# Fitting a nanobody to a sigma factor region 4 protein

How can one binder satisfy both the nonpolar faces of helices and a loop rich in acidic side chains and backbone polar groups? That is the problem posed by this site on an RNA polymerase sigma factor 70 region 4 type 2 domain-containing protein from Sphingomonadaceae. All structures here are predicted, and every outcome comes from a computed assessment of the interface, with nothing measured.

Target sequence: MTGIDEDPDRIRAAVAALPEPMRSVFRLHSADGLDYPTIGNRLGISVCEVERQLAAAIVEIGRTLSNAPDG

Starting nanobody: QLQLVESGGGLVQPGGSLRLSCEASGFTVSEAWMGWYRQAPGKQRELVAFILSSGVTSYADSVKGRFTISRDNAKNTVYLQMNSLRPEDTAIYYCAKIVFPPSGGRLHLKEYWGKGTPVTVSS

Structure prediction before any mutation:
Amino acid sequence: MTGIDEDPDRIRAAVAALPEPMRSVFRLHSADGLDYPTIGNRLGISVCEVERQLAAAIVEIGRTLSNAPDG
Amino acid sequence: QLQLVESGGGLVQPGGSLRLSCEASGFTVSEAWMGWYRQAPGKQRELVAFILSSGVTSYADSVKGRFTISRDNAKNTVYLQMNSLRPEDTAIYYCAKIVFPPSGGRLHLKEYWGKGTPVTVSS
Repeated sequence: MTGIDEDPDRIRAAVAALPEPMRSVFRLHSADGLDYPTIGNRLGISVCEVERQLAAAIVEIGRTLSNAPDG
Repeated sequence: QLQLVESGGGLVQPGGSLRLSCEASGFTVSEAWMGWYRQAPGKQRELVAFILSSGVTSYADSVKGRFTISRDNAKNTVYLQMNSLRPEDTAIYYCAKIVFPPSGGRLHLKEYWGKGTPVTVSS
């Protein structure tokens, strides 16, 4: 099954709307390609907390996309 | 080649429980970010449950405490245990693989969806 691509501008806006530290964790991982230990060291949080924040960020991005009408 | 097949939906009374299954092929679920979406008639799709490749989970506020996402890596299968079901949980439920590919340093989201399994919560 072919995947569905979201509009990059909508993704950028949804990521920008994330509260910290979710936004930093998500950007460092998904935009900058850093692994969890490196993100944790840079942000001063545990690997476990990096994972929690990343998982929460995905659900929050999904919520934001669900609430915004697609043009 | 990538396939997701949901099953386990049906009709259930309020307060009841259902367990949805999603069998994946063409990729390994333990190496992927997986989620469950739902879409009720006339509404936008909603990501209700999510699991990182590491096994860490998160949930939408509307289902927190009632739904549990899990997986069986030996069966390459993802589950959604739905307890304390309410009429507002009525929807088609879709298993999804969620990908943020690092294409040229730009963020974009790609979702691979199954065909869905309908859940009706009604007296």

Numbering runs sequentially along each chain, with no antibody scheme applied. Each design is made from, and compared with, the best so far, called the parent.

## CDR3 and the target's N-terminal segment

The binder's Leu109, in CDR3, shares a backbone hydrogen bond with target Glu6 and rests against Glu6 and Ile11. What follows from changing leucine 109 to histidine?

The design is strongly disfavored by the calculation. No reliable pose emerges, but a polar ring is probably a poor match for target Ile11 in both shape and chemistry.

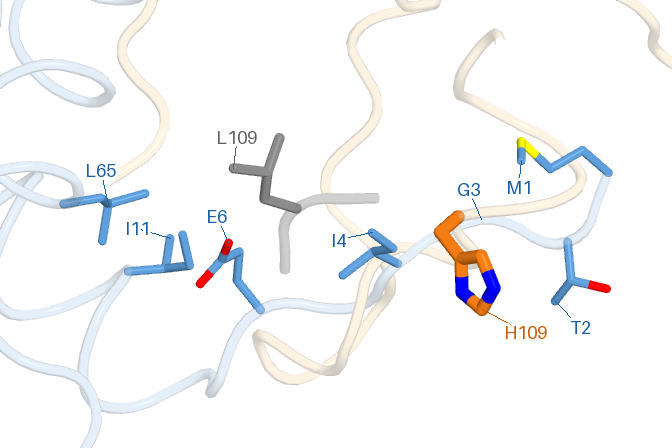
Leucine 109 to histidine is overlaid on the parent's pose near target Glu6 and Ile11, with the old side chain gray, the new one orange and target residues blue. Here and below, any dashes link polar atoms that lie close in one sampled model; the description keeps to bonds found in a majority of the models.

The binder's Phe100 contacts target Phe26, Ser30 and Ile58. What if phenylalanine 100 to methionine is combined with leucine 109 to isoleucine, beside target Glu6 and Ile11?

The calculation is about indifferent, so the parent stays. Met100 keeps target Phe26 and Ser30 but loses Ile58, while Ile109 preserves leucine's contacts. Both replacements remain nonpolar, though their separate effects cannot be read from the pair.

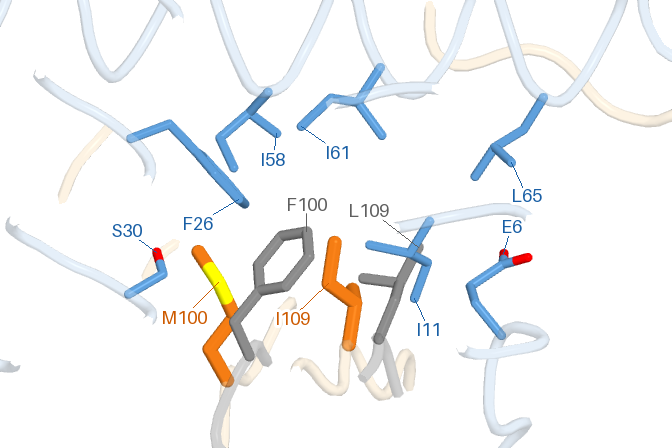
Phenylalanine 100 to methionine and leucine 109 to isoleucine appear with target Glu6, Ile11, Phe26 and Ile58.

## CDR2 and the helical face

The binder's Leu52 lies against target Glu51, Leu54 and Ala55, and its Val56 against target Glu51 and Arg52. How does leucine 52 to isoleucine fare together with valine 56 to glutamate?

The calculation strongly disfavors the pair and cannot place the binder with confidence. The new carboxylate may repel target Glu51, or isoleucine's branching may spoil the fit.

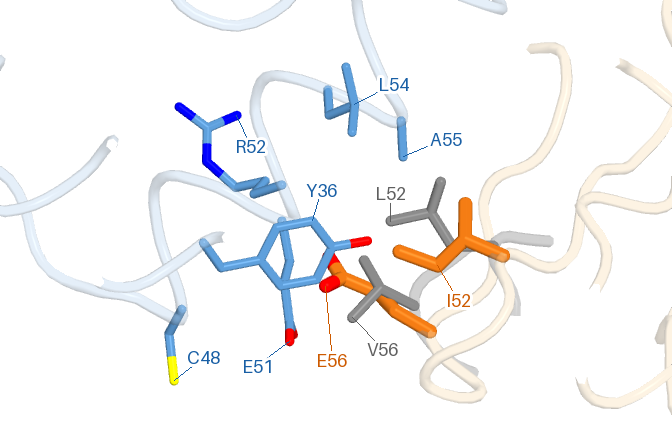
Leucine 52 to isoleucine and valine 56 to glutamate are shown with target Glu51, Arg52, Leu54 and Ala55.

What about leucine 52 to tryptophan alone, facing the same target Glu51, Leu54 and Ala55?

This too is heavily disfavored, with no trustworthy pose. The indole is plausibly too bulky for a space that accommodates leucine.

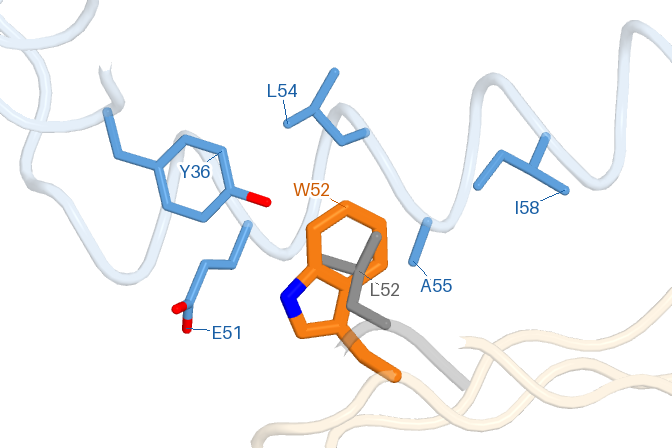
Leucine 52 to tryptophan is drawn among target Tyr36, Glu51, Leu54 and Ala55.

The binder's Phe50 covers target Ala55 and Ile58, while Lys110 in CDR3 meets target Gly3 and Asp5. What comes of phenylalanine 50 to lysine plus lysine 110 to arginine?

The parent is favored by a wide margin, and the new complex has no dependable arrangement. Putting a charge on a nonpolar patch is the likelier cause, although this design does not isolate it.

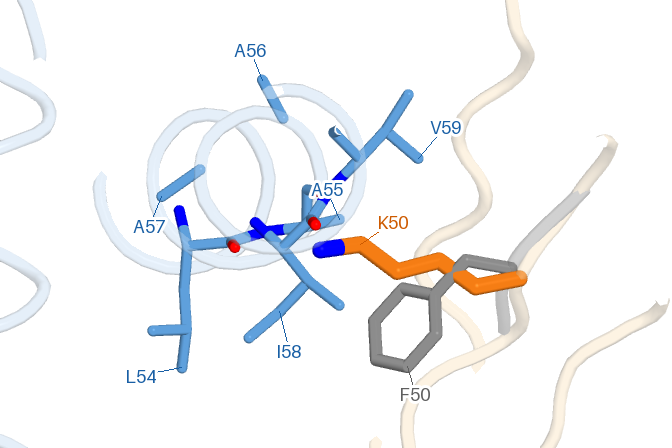
Phenylalanine 50 to lysine is overlaid on the parent's pose beside target Ala55, Ile58 and Val59.

## Along the CDR3 backbone

The binder's Gly105 only grazes target Ala31. How does the calculation respond to glycine 105 to alanine?

It strongly disfavors the replacement and yields no convincing pose. So slight a contact does not explain this; the loop may need a backbone conformation that glycine adopts more easily.

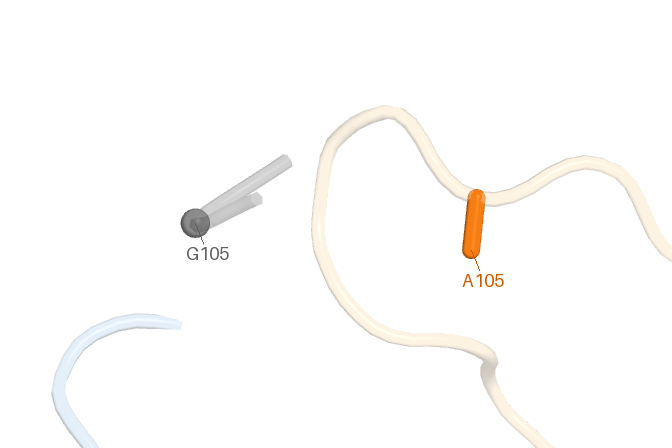
Glycine 105 to alanine is overlaid on the parent's pose, with no target residue near enough to draw.

The binder's Glu111 makes a backbone hydrogen bond with target Ile4 and sits near the acidic target Glu6. What does glutamate 111 to threonine do?

This design is favored by the calculation and becomes the parent. Thr111 keeps the backbone bond, and removing a negative charge probably relieves repulsion. Salt bridges also shift: binder Lys110 gains one with target Asp5, while binder Arg45 loses one with target Glu6.

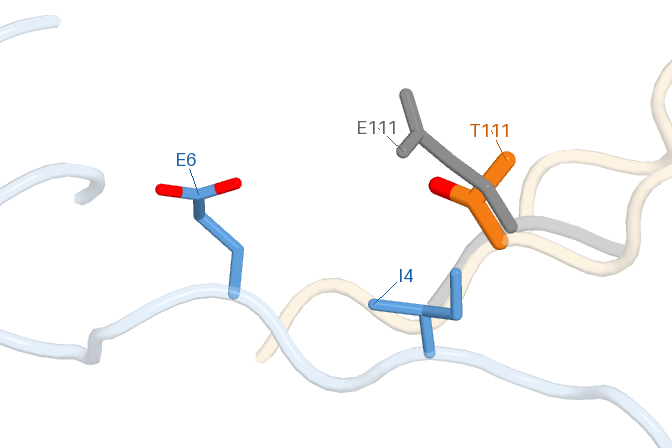
Glutamate 111 to threonine appears beside target Ile4 and Glu6.

## CDR1 and the edge of CDR2

In CDR1, the binder's Trp33 presses against target His29, Leu54 and Ile58. What is the effect of tryptophan 33 to tyrosine?

The replacement is strongly disfavored. Tyr33 hydrogen-bonds to target His29 and Tyr36 and still touches Ile58, but loses Leu54. The new bonds apparently cannot make up for the indole's broad nonpolar surface.

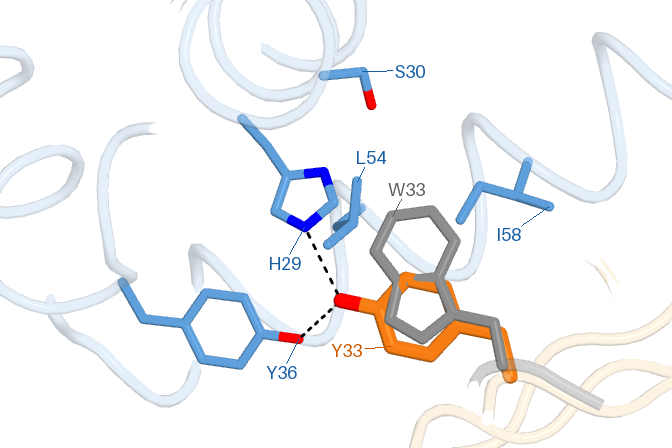
Tryptophan 33 to tyrosine is shown with target His29, Tyr36, Leu54 and Ile58.

The binder's Ser58 touches target Ala55 and hydrogen-bonds to its backbone. How does serine 58 to tyrosine compare?

The calculation disfavors it sharply. Tyr58 bonds instead to the backbone of target Arg52 and contacts Ala55, Ala56 and Val59. Meanwhile binder Trp33, Leu47 and Leu52 lose target His29, Ile58 and Leu54, respectively, suggesting that the large ring displaces its neighbors.

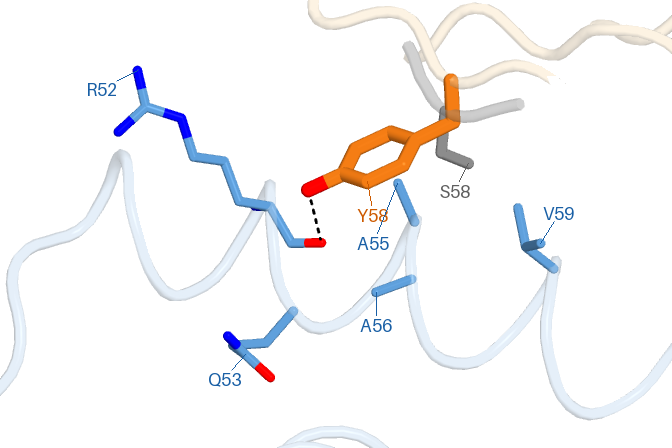
Serine 58 to tyrosine is drawn with target Arg52, Ala55, Ala56 and Val59.

Back at the patch formed by target His29, Leu54 and Ile58, what happens with tryptophan 33 to aspartate?

The design is disfavored. Asp33 makes no lasting target contact, and contacts elsewhere rearrange. Lost nonpolar coverage is again the likely cause, though the contacts do not explain why aspartate costs less than tyrosine.

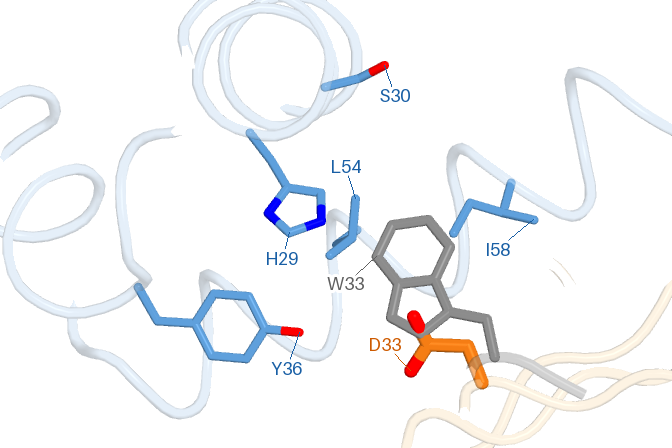
Tryptophan 33 to aspartate appears with target His29, Tyr36, Leu54 and Ile58.

In this parent, binder Val56 leans on target Glu51. Does valine 56 to threonine change anything?

The calculation rates the two about equally, and valine stays. Thr56 keeps the contact and adds a hydrogen bond to target Glu51, which may merely replace bonds to water.

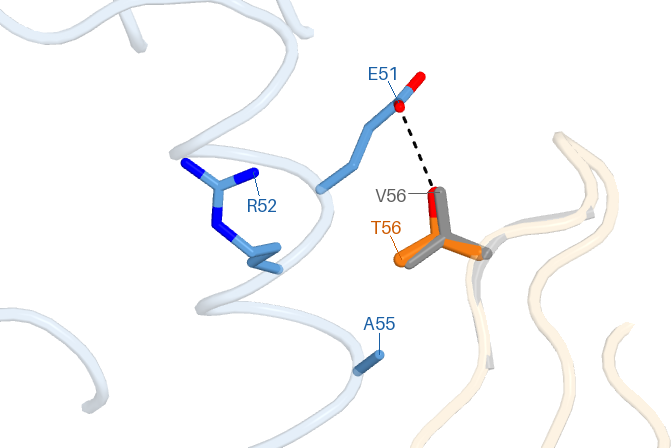
Valine 56 to threonine is shown beside target Glu51, Arg52 and Ala55.

## CDR3 around target Ile11

The binder's Leu109 contacts target Glu6 and Ile11, and its Lys110 touches target Gly3 and forms a salt bridge with Asp5. What results from leucine 109 to valine with lysine 110 to arginine?

The pair is disfavored by the calculation. Both positions keep their partners, so the contacts offer no explanation. The shorter, differently branched valine may fill the space less well.

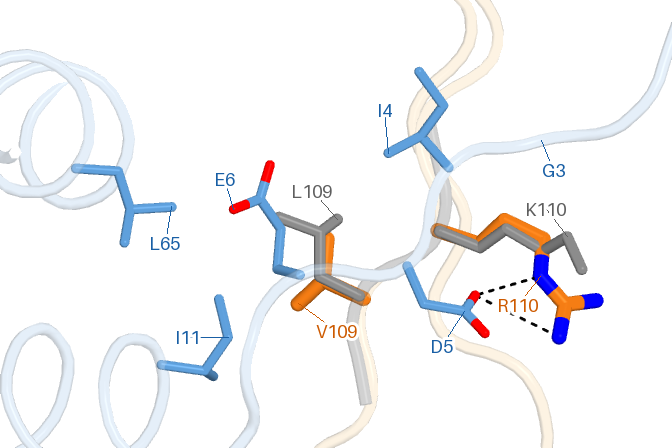
Leucine 109 to valine and lysine 110 to arginine appear with target Gly3, Asp5, Glu6 and Ile11.

How does leucine 109 to isoleucine fare by itself, against target Glu6 and Ile11?

It is strongly disfavored. Ile109 retains those partners, although binder Ser58 loses its hydrogen bond to target Ala55. Branching next to the backbone may subtly shift the binder. The same replacement was tolerated alongside Met100 and Glu111, so its cost seems to depend on context.

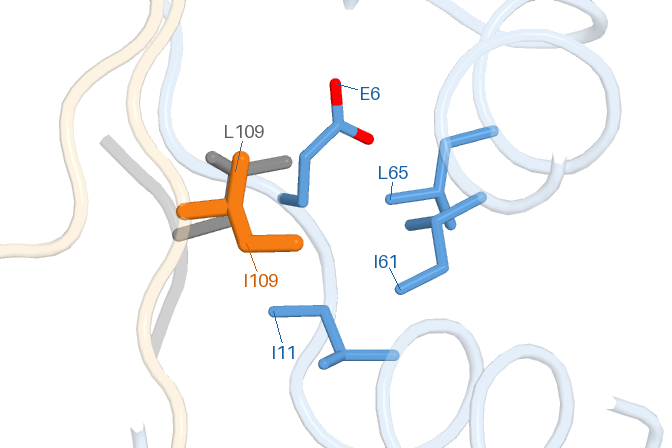
Leucine 109 to isoleucine is drawn with target Glu6, Ile11, Ile61 and Leu65.

The binder's Leu107 nestles among target Ile11, Val15, Phe26, Ser30 and Ala31. What does leucine 107 to isoleucine bring?

The calculation favors it, making this the new parent. Ile107 contacts target Val15, Phe26 and Ala31, while binder Phe100 picks up target Ile11. The two side chains may share this nonpolar surface more comfortably, even though position 107 touches less of it.

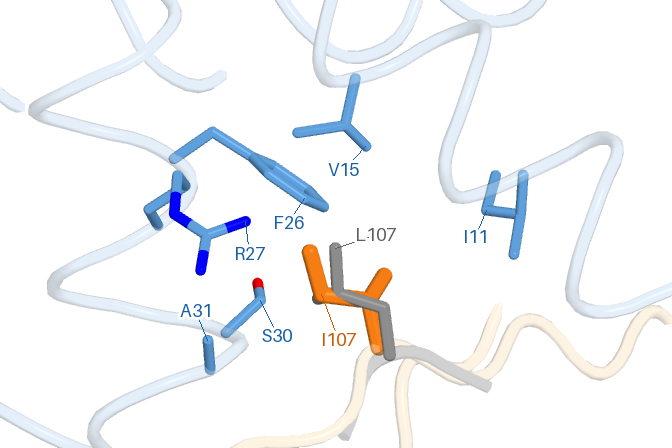
Leucine 107 to isoleucine is shown among target Ile11, Val15, Phe26 and Ala31.

## The margins of CDR2 and CDR3

The binder's Ser58 still hydrogen-bonds to the backbone of target Ala55. What follows from serine 58 to alanine?

Neither design is clearly favored, so serine remains. Ala58 gives up the bond but touches target Ala55 and Val59, perhaps an even trade. Taken with the tyrosine result, this suggests that small size matters more here than the hydroxyl.

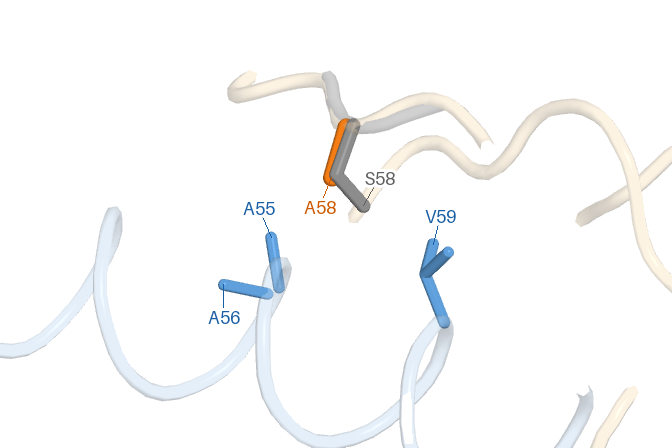
Serine 58 to alanine appears with target Ala55, Ala56 and Val59.

The binder's Pro101 has no consistent target contact, while its Lys110 meets target Gly3 and Asp5. What happens with proline 101 to tyrosine and lysine 110 to arginine together?

The pair is favored by the calculation, and both are carried forward. Tyr101 only brushes target Asp5 and Ser30, and Arg110 keeps lysine's contacts. Binder Phe100 trades target Ile11 for Ile61, and target Ala31 gains contact with binder Pro102 while losing a backbone bond to binder Gly105. These shifts suggest that the loop settles differently.

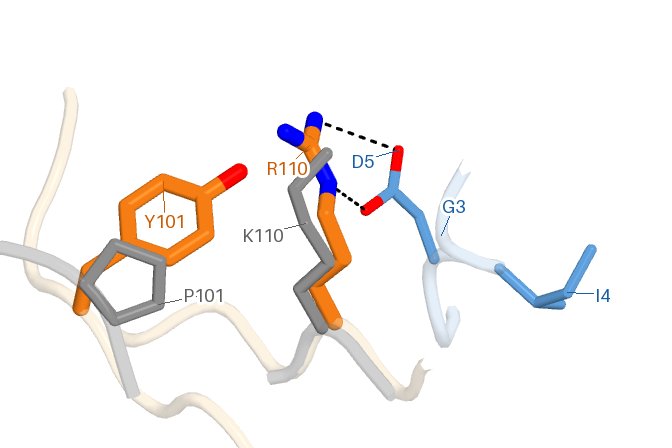
Proline 101 to tyrosine and lysine 110 to arginine are shown with target Gly3, Ile4 and Asp5.

The binder's Arg110 now touches target Gly3 and pairs with Asp5. What does changing arginine 110 to lysine reveal?

The calculation finds little difference, and the parent keeps arginine. Lysine makes the same contact and salt bridge, so either positive residue appears to serve. That points to the replacement at 101 as the source of the preceding gain.

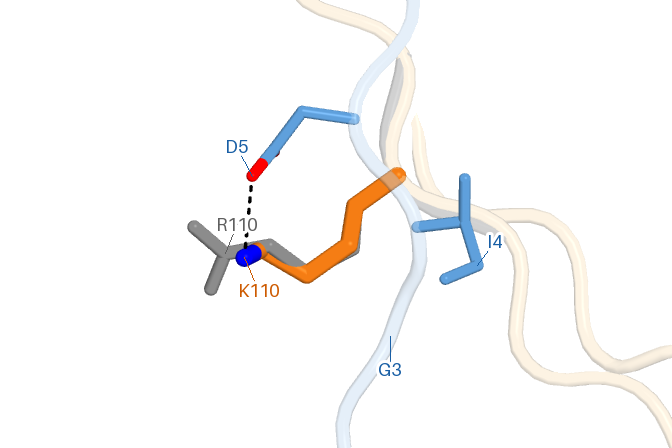
Arginine 110 to lysine is drawn beside target Gly3, Ile4 and Asp5.

## The whole interface

The best design carries proline 101 to tyrosine, leucine 107 to isoleucine, lysine 110 to arginine and glutamate 111 to threonine. The calculation strongly favors it over the start and predicts its interface with confidence.

Final nanobody: QLQLVESGGGLVQPGGSLRLSCEASGFTVSEAWMGWYRQAPGKQRELVAFILSSGVTSYADSVKGRFTISRDNAKNTVYLQMNSLRPEDTAIYYCAKIVFYPSGGRIHLRTYWGKGTPVTVSS

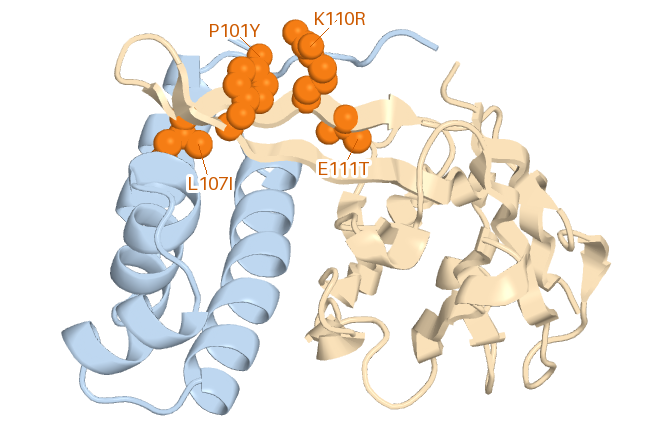
The final complex shows the target in pale blue and the binder in pale orange, with side chains that differ from the start as orange spheres.

Against the target's helices, the predictions favor well-fitted nonpolar side chains: binder Trp33, Phe50 and Leu52 over target Leu54, Ala55 and Ile58, and binder Phe100 and Ile107 around target Phe26. Along the target's acidic N-terminal segment, they favor backbone pairing through binder positions 109 and 111, with leucine at 109, a positive charge at 110 and neutral threonine at 111. Elsewhere in the binder, they prefer tyrosine to proline at 101, glycine at 105 and a small residue at 58.

The predictions argue against shrinking binder Trp33, adding bulk at 52 or 58, and placing a negative charge near target Glu6. Less certainly, they also discourage lysine at 50 and glutamate at 56. An added hydrogen bond earns no predicted advantage in these designs when it comes at the expense of nonpolar packing.